Side-chain replacements in a minibinder against a Thermaceae alkyl hydroperoxide reductase

The site posed a problem of mixed chemistry: exposed hydrophobic side chains lay among charged ones, on helices and loops. A binder had to cover the greasy surface without stranding polar groups away from water. The target was a Thermaceae protein of the alkyl hydroperoxide reductase/thiol-specific antioxidant/Mal allergen family, and the binder had 64 residues. All structures and binding effects here were computed, not measured.

Target sequence: MSLKAGDPLPNATVLSANLEPVNLRTYAAGKPRVILFFPAVFTRVCEKELCTFRDDLARYNQLGAEVLGISVDLPFSQQVFAKQYGIPFPLFSDFNKEAIRAFGVVLPDLKGLRELAQRAVFVADGEGVVRWAWVAEHPGLEPPYAEVERAVRALESAGMQEA

Starting binder: MLTEEEIVQFSFAYFLAINKGASLAEVADFLRRYRAVQDEETGRYLLEDPDGERYTFGDVLDID

This is the structural model for those sequences.
Amino acid sequence: MSLKAGDPLPNATVLSANLEPVNLRTYAAGKPRVILFFPAVFTRVCEKELCTFRDDLARYNQLGAEVLGISVDLPFSQQVFAKQYGIPFPLFSDFNKEAIRAFGVVLPDLKGLRELAQRAVFVADGEGVVRWAWVAEHPGLEPPYAEVERAVRALESAGMQEA
Amino acid sequence: MLTEEEIVQFSFAYFLAINKGASLAEVADFLRRYRAVQDEETGRYLLEDPDGERYTFGDVLDID
Repeated sequence: MSLKAGDPLPNATVLSANLEPVNLRTYAAGKPRVILFFPAVFTRVCEKELCTFRDDLARYNQLGAEVLGISVDLPFSQQVFAKQYGIPFPLFSDFNKEAIRAFGVVLPDLKGLRELAQRAVFVADGEGVVRWAWVAEHPGLEPPYAEVERAVRALESAGMQEA
Repeated sequence: MLTEEEIVQFSFAYFLAINKGASLAEVADFLRRYRAVQDEETGRYLLEDPDGERYTFGDVLDID
């Protein structure tokens, strides 16, 4: 079962573009996090989704939130994709599939491609508790962008977000 | 140093081997048939076959 509101962020390790390990529970601790899971870079829905969050990033940053993307792609192709589309937030590689298993967002099969990430969005508060979650019923569905923004606006970390 | 095309090519070959379960022979056949190219008009990375036809990664993976 995927994580839901009330669940803590797991101790899952992913790789940064610099091949450094990143722990998803501690990354950006103290800030709300918008965590985007997607099947694969260089595919049409992932391009639309990540470019939409790129275009909205200033609003999320003004709310004190950090945006990050996760897929099972190697960090190298993620880096080329991010450069091509001007994606300013980090893409982390779940190459070892630790995060998709810990979040419960394993897509078992997509046209013979096994164990990709389901398209999903998790909004966690600054204490690392999931406050809102969405998992796509099929990989062709874009995230509900307005609901994600509303979930971030609803967070209680106002004293830490007002600078 | 690897070019961006080479990085994309090898990352796609990795996807075939690991996520599609392609054999080494099937990965080698893919690498002989396709190369990653950056399309001059759109800036997108595409897979080009020997006839010069270009496909998205999603087209070759049958997910777009």

Each round modified the reference, meaning the best design so far. Replaced residues are always the binder's, and their contact partners the target's.

1. Lysine went in place of Arg44 and phenylalanine in place of Tyr45, on strand 2 of a starting design with no reliable pose. The pair left the predicted hold about as it was. The variant had no dependable pose either, and the start remained the reference.

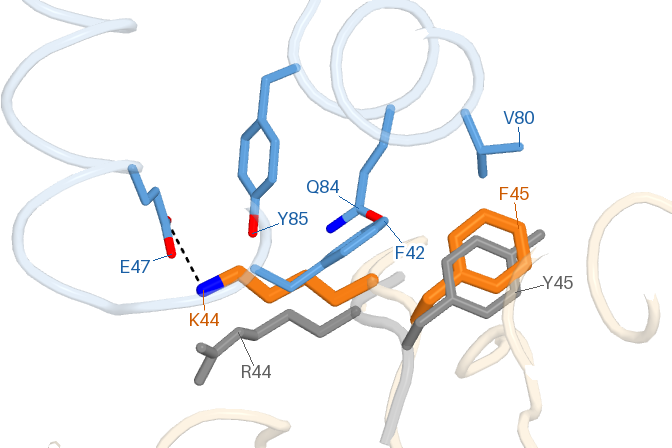
Lysine in place of Arg44 and phenylalanine in place of Tyr45 (old gray, new orange), with target Glu47, Val80 and Gln84 (blue). Dashes in these pictures mark polar contacts in a single prediction; the discussion ignores those that don't recur across predictions.

2. Leucine went in place of Val8, lysine in place of Leu31 and phenylalanine in place of Tyr45, all without defined contacts beforehand. Against the reference, this variant won by a wide margin on predicted affinity and succeeded it. Leu8, on helix 1, nestled against Phe42, Ser77 and Val80. Phe45 met Val80 and Gln84, its backbone hydrogen-bonding to the latter, while Lys31 found no lasting partner. Hydrophobic burial around target Val80 probably anchored the binder, though no replacement was tested alone.

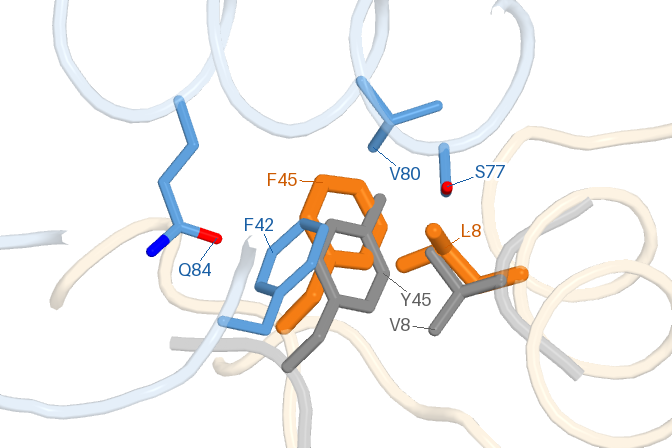
Leucine in place of Val8 and phenylalanine in place of Tyr45, with target Phe42, Ser77, Val80 and Gln84.

3. Methionine went in place of Phe12, which lay against Phe42; valine in place of Lys20, against Leu113; and threonine in place of Gly43, which grazed Gln84. Modelled binding versus the reference was far weaker. No reliable pose remained, perhaps because helix 1 lost both an aromatic contact and lysine's reach.

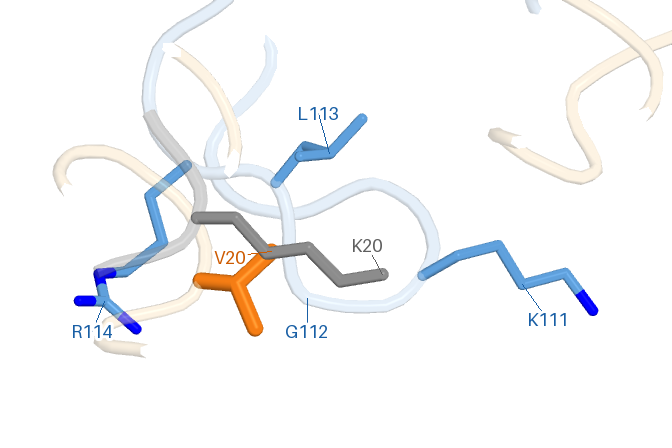
Valine in place of Lys20, with target Lys111 through Arg114.

4. Serine went in place of Leu8, which touched Phe42, Ser77 and Val80, and methionine in place of Phe15, which touched Ala40, Asp73, Leu113 and Leu116. These left the predicted hold far looser. The pose became uncertain, plausibly because small, polar serine and flexible methionine filled those patches poorly.

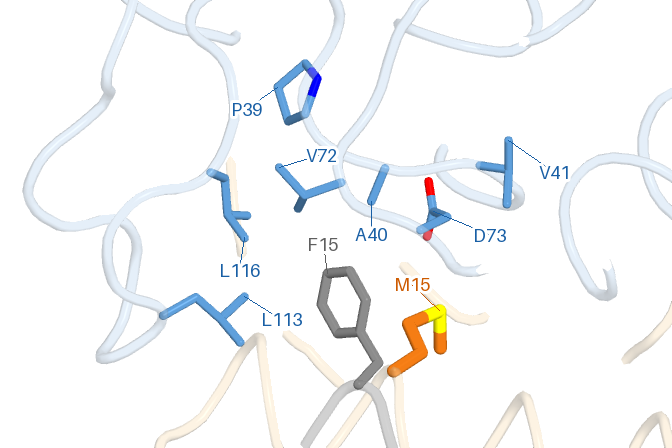
Methionine in place of Phe15, overlaid on the reference pose, with target Ala40, Leu113 and Leu116.

5. Tyrosine went in place of Ser11, beside Ser77, and glutamine in place of Gly58, on helix 3, which shared a backbone hydrogen bond with Phe42. The variant lost heavily on predicted affinity. It had no settled pose, suggesting too much bulk at one or both positions.

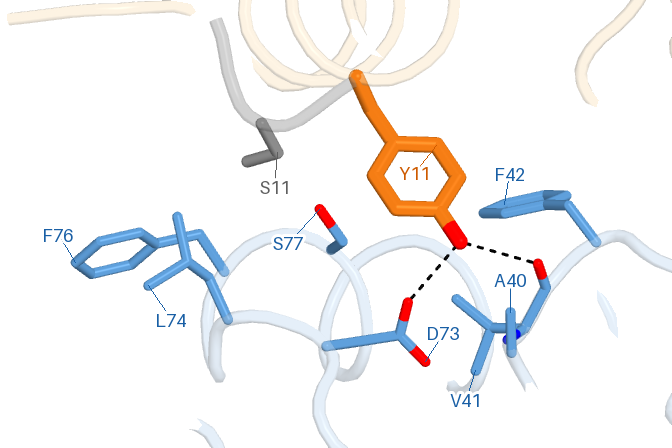
Tyrosine in place of Ser11, with target Leu74, Phe76 and Ser77.

6. Aspartate went in place of Glu4, which touched Val80 and salt-bridged Lys83, and leucine in place of Phe15, in the patch around Leu113. Computed binding was far weaker. Asp4 kept both contacts, but Leu15 only brushed Leu113 and Leu116. Contacts shifted elsewhere, with binder Asn19, Phe45 and Gly58 losing hydrogen bonds as others formed. Removing the ring was the likelier cause.

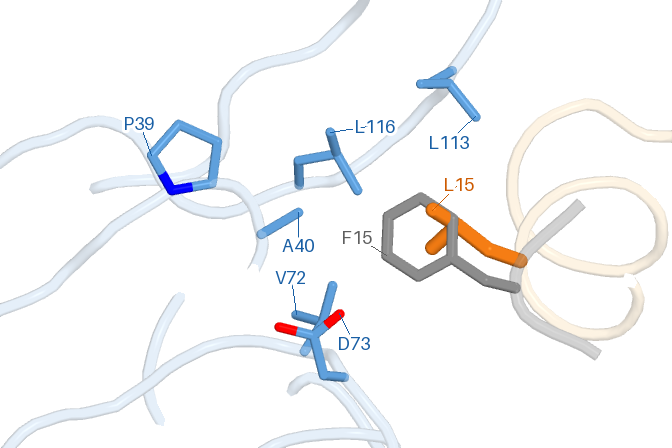
Leucine in place of Phe15, with target Ala40, Leu113 and Leu116.

7. Arginine went in place of Asn19, which hydrogen-bonded to Lys97 and Arg114 and touched Leu116. Serines went in place of Thr56, which grazed Phe42, and Asp64, which touched Thr43 and bonded to Arg44's backbone. The predicted hold became far looser. No clear pose emerged, possibly because the new side chains had unsuitable lengths for those bonds.

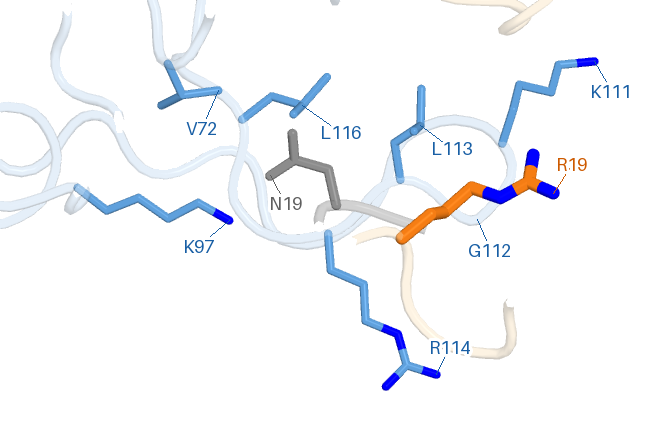
Arginine in place of Asn19, overlaid on the reference pose, with target Lys97 and Arg114.

8. Tyrosines went in place of Phe15, which lay among Ala40, Asp73, Leu113 and Leu116, and Phe57, against Phe42. The variant lost badly on modelled affinity. Its placement was unresolved; burying a hydroxyl without a partner is costly, and either ring may have paid that price.

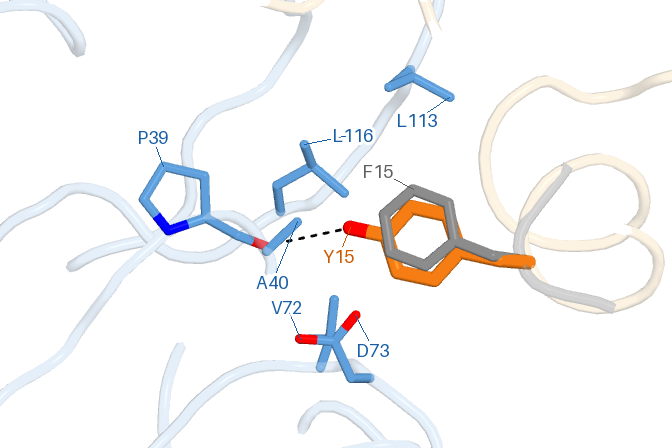
Tyrosine in place of Phe15, with target Ala40, Asp73 and Leu116.

9. Glutamate went in place of Met1, which had no lasting contact, and lysine in place of binder Arg44, salt-bridged to Glu47. Predicted binding was stronger, and this became the reference. Lys44 kept the bridge and added packing against Gln84 and Tyr85, perhaps because it is slimmer. Glu1 stayed unengaged, though its charge could have contributed.

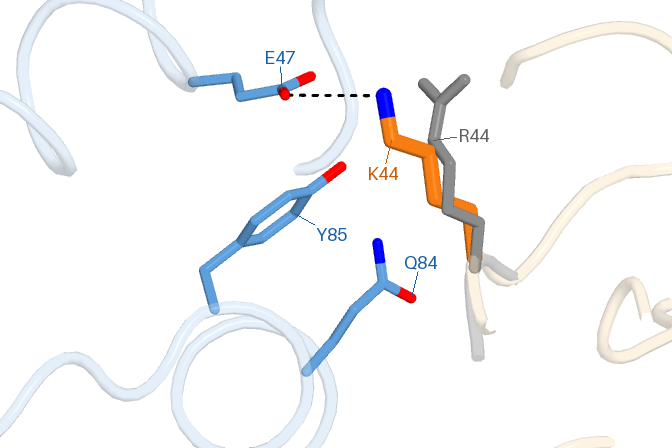
Lysine in place of Arg44, with target Glu47, Gln84 and Tyr85.

10. Serine went in place of Tyr14, against Leu74; glutamate in place of Lys44, paired with Glu47; and aspartate in place of Gly58, bonded to Phe42's backbone. They left the computed hold far looser. Asp58 gained a salt bridge and hydrogen bond with target Arg44, but the Phe42 bond and Glu47 bridge vanished, and Ser14 scarcely reached Leu74. The losses apparently outweighed the gains.

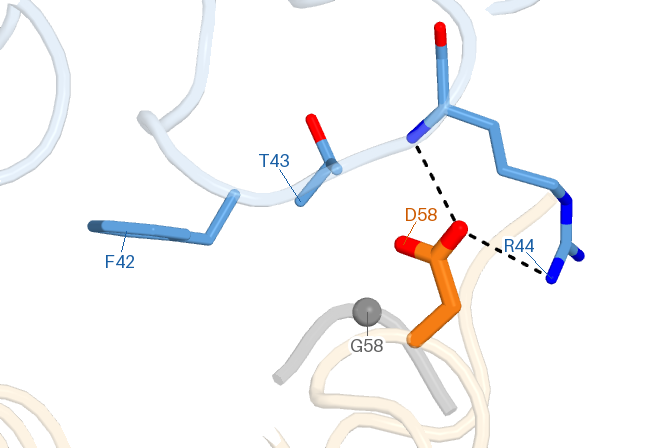
Aspartate in place of Gly58, with target Phe42, Thr43 and Arg44.

11. Valine went in place of Leu8, against Phe42, Ser77 and Val80; aspartate in place of Leu61, against Leu113; and tryptophan in place of Asp64, against Thr43 and Arg44. The variant lost heavily on predicted affinity. It lacked a dependable pose, with thinner hydrophobic packing one possible cause.

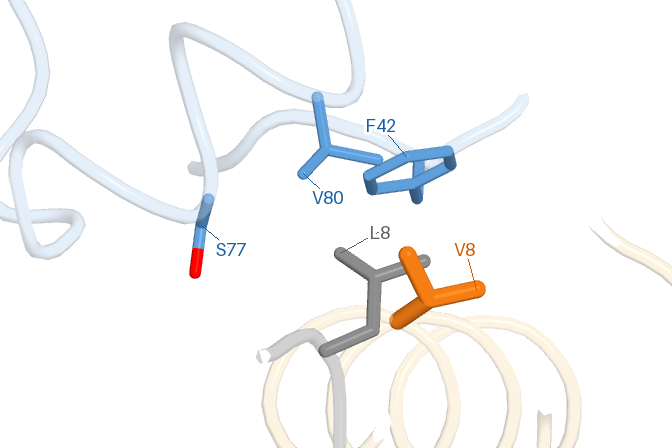
Valine in place of Leu8, with target Phe42, Ser77 and Val80.

12. Methionine went in place of Gln9, which had no regular partner; glutamate in place of Phe10, which grazed Leu74; and lysine in place of Gly43, which grazed Gln84. Modelled binding was stronger, and all three were carried forward. Met9 and Glu10 made no lasting contact, Lys43 only brushed Gln84, and binder Lys44 lost its packing there. The contacts did not explain the gain.

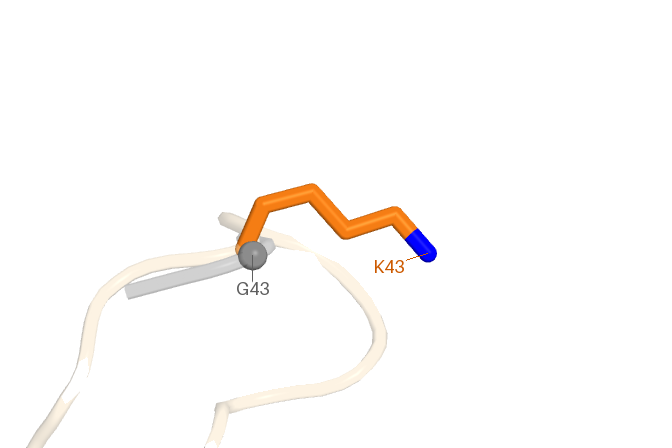
Lysine in place of Gly43, with no target residue near enough to draw.

13. Histidine went in place of Ser11, against Ser77; aspartate in place of Lys43, near Gln84; and arginine in place of Asp64, bonded to Arg44's backbone. These left the predicted hold far looser. His11 met Leu74 and Phe76 instead, Arg64 lost the bond, and binder Leu8 and Phe57 lost packing. Crowding at position 11 or repulsion between Arg64 and target Arg44 may have been responsible.

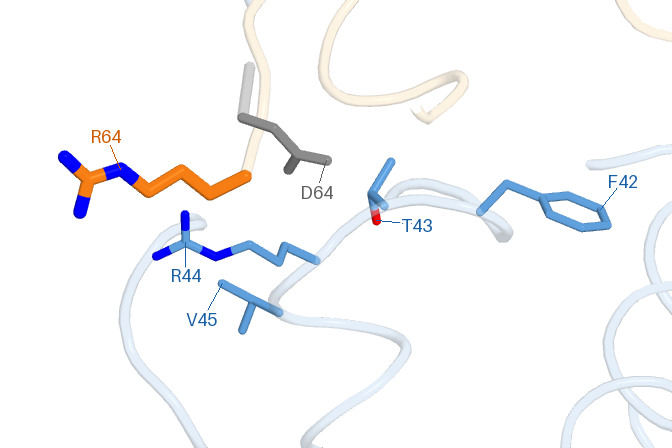
Arginine in place of Asp64, with target Thr43, Arg44 and Val45.

14. Aspartate went in place of Leu61, against Leu113, and glutamate in place of Asp62, salt-bridged to Lys111. The variant lost by a wide margin on computed affinity. As in round 11, no reliable pose was found, casting suspicion on Asp61, a charge where a hydrophobic contact had been.

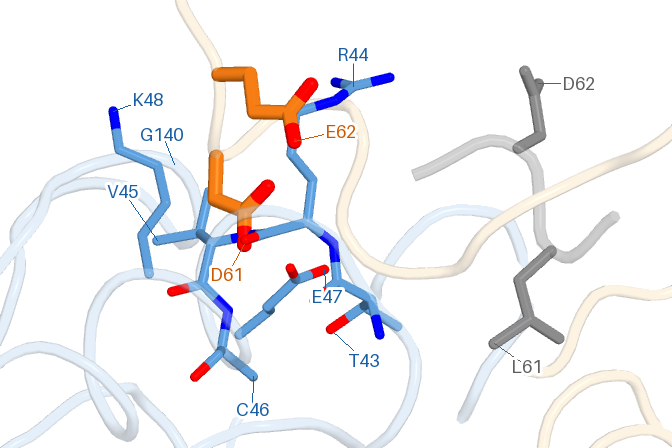
Aspartate in place of Leu61 and glutamate in place of Asp62, overlaid on the reference pose, with target Thr43 through Lys48.

15. Histidine went in place of Lys43, near Gln84; methionine in place of Leu61, against Leu113; and asparagine in place of Asp62, paired with Lys111. Predicted binding was roughly equivalent, so the reference stood. Met61 kept the Leu113 contact, and His43's backbone bonded to Gln84, possibly offsetting the lost salt bridge and binder Phe57's lost packing.

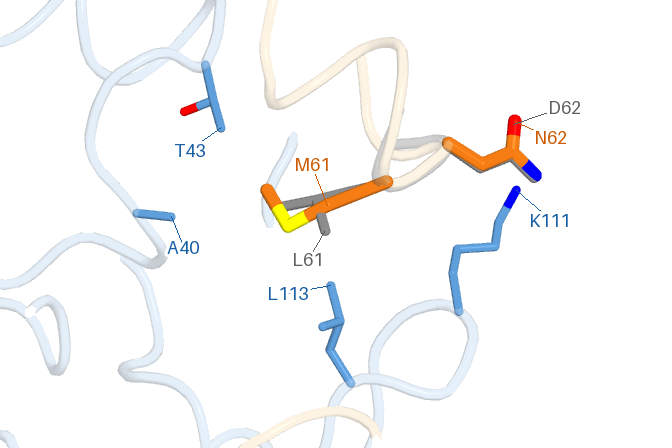
Methionine in place of Leu61 and asparagine in place of Asp62, with target Lys111 and Leu113.

16. Aspartate went in place of Glu4, which met Val80 and Lys83, and serine in place of Asn19, which met Lys97, Arg114 and Leu116. The pair left the modelled hold looser. Asp4 again kept its contacts, whereas Ser19 retained only the backbone bond to Arg114, and binder Phe15 lost some packing. Serine was probably too short.

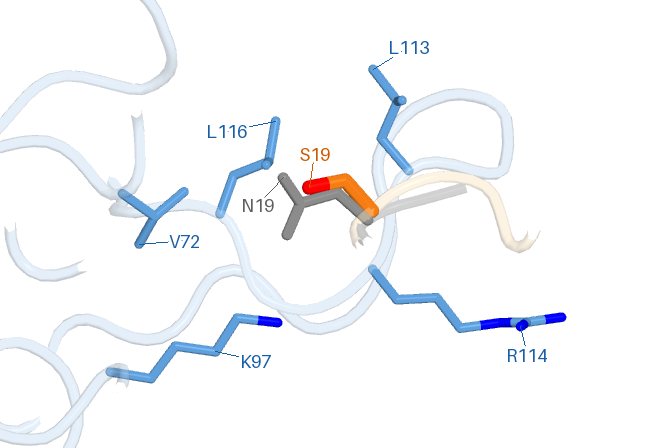
Serine in place of Asn19, with target Lys97, Arg114 and Leu116.

17. Leucines went in place of Asn19, bonded to Lys97, and Lys44, paired with Glu47, and glutamine in place of Asp59, paired with target Arg44. The variant lost heavily on predicted affinity. Leu19 lay against Val72 and Leu116, and Leu44 against Gln84 and Tyr85, but all three polar links disappeared. Packing seemingly could not substitute for them.

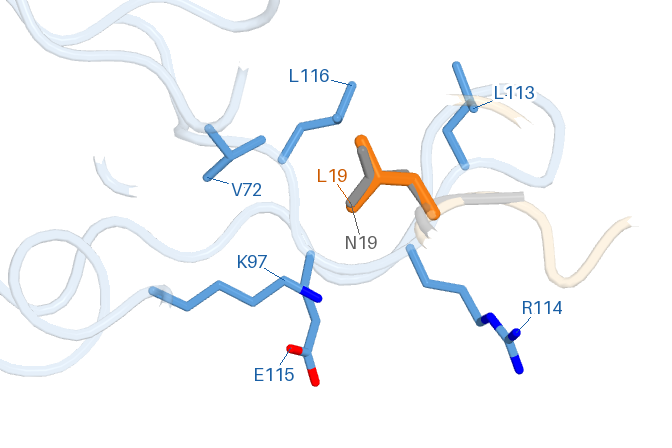
Leucine in place of Asn19, with target Val72, Lys97 and Leu116.

18. Phenylalanine went in place of Leu8 and leucine in place of Phe12, both against Phe42, and proline in place of Leu61, against Leu113. Computed binding was far weaker. No clear pose remained; the swap may have spoiled the fit around target Phe42, or proline may have distorted helix 3.

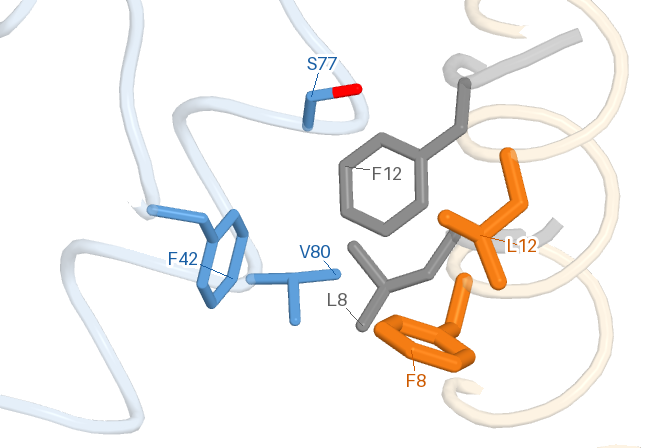
Phenylalanine in place of Leu8 and leucine in place of Phe12, with target Phe42, Ser77 and Val80.

The best design came from round 12 and was predicted to bind far better than the start, with a confidently modelled interface. It carried Glu1, Leu8, Met9, Glu10, Lys31, Lys43, Lys44 and Phe45.

Final binder: ELTEEEILMESFAYFLAINKGASLAEVADFKRRYRAVQDEETKKFLLEDPDGERYTFGDVLDID

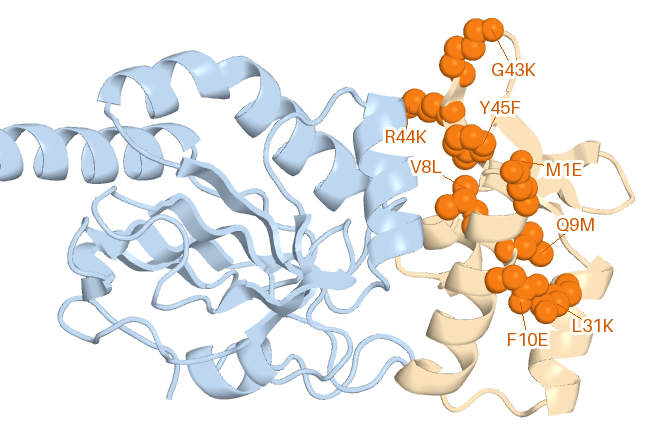
The final complex, target pale blue and binder pale orange, with side chains that differ from the start as orange spheres.

The predictions favored covering two hydrophobic patches. Binder Leu8, Phe12, Phe45 and Phe57 surrounded target Phe42, while binder Phe15, Leu61 and the long chain of Lys20 covered target Leu113. Position 15 appeared to need phenylalanine, whereas 61 tolerated methionine.

Around these patches, they favored small residues at binder positions 11 and 58, Asn19 bonding to target Lys97, and complementary charges: an acid at 4 for target Lys83, lysine at 44 for target Glu47, and aspartates at 59 and 64 for target Arg44. Because replacements came in groups, each preference remained an inference. The changes to avoid appeared to be shrinking the hydrophobic anchors, adding hydroxyls or charges to them, crowding the small positions, and trading matched polar contacts for extra hydrophobic packing.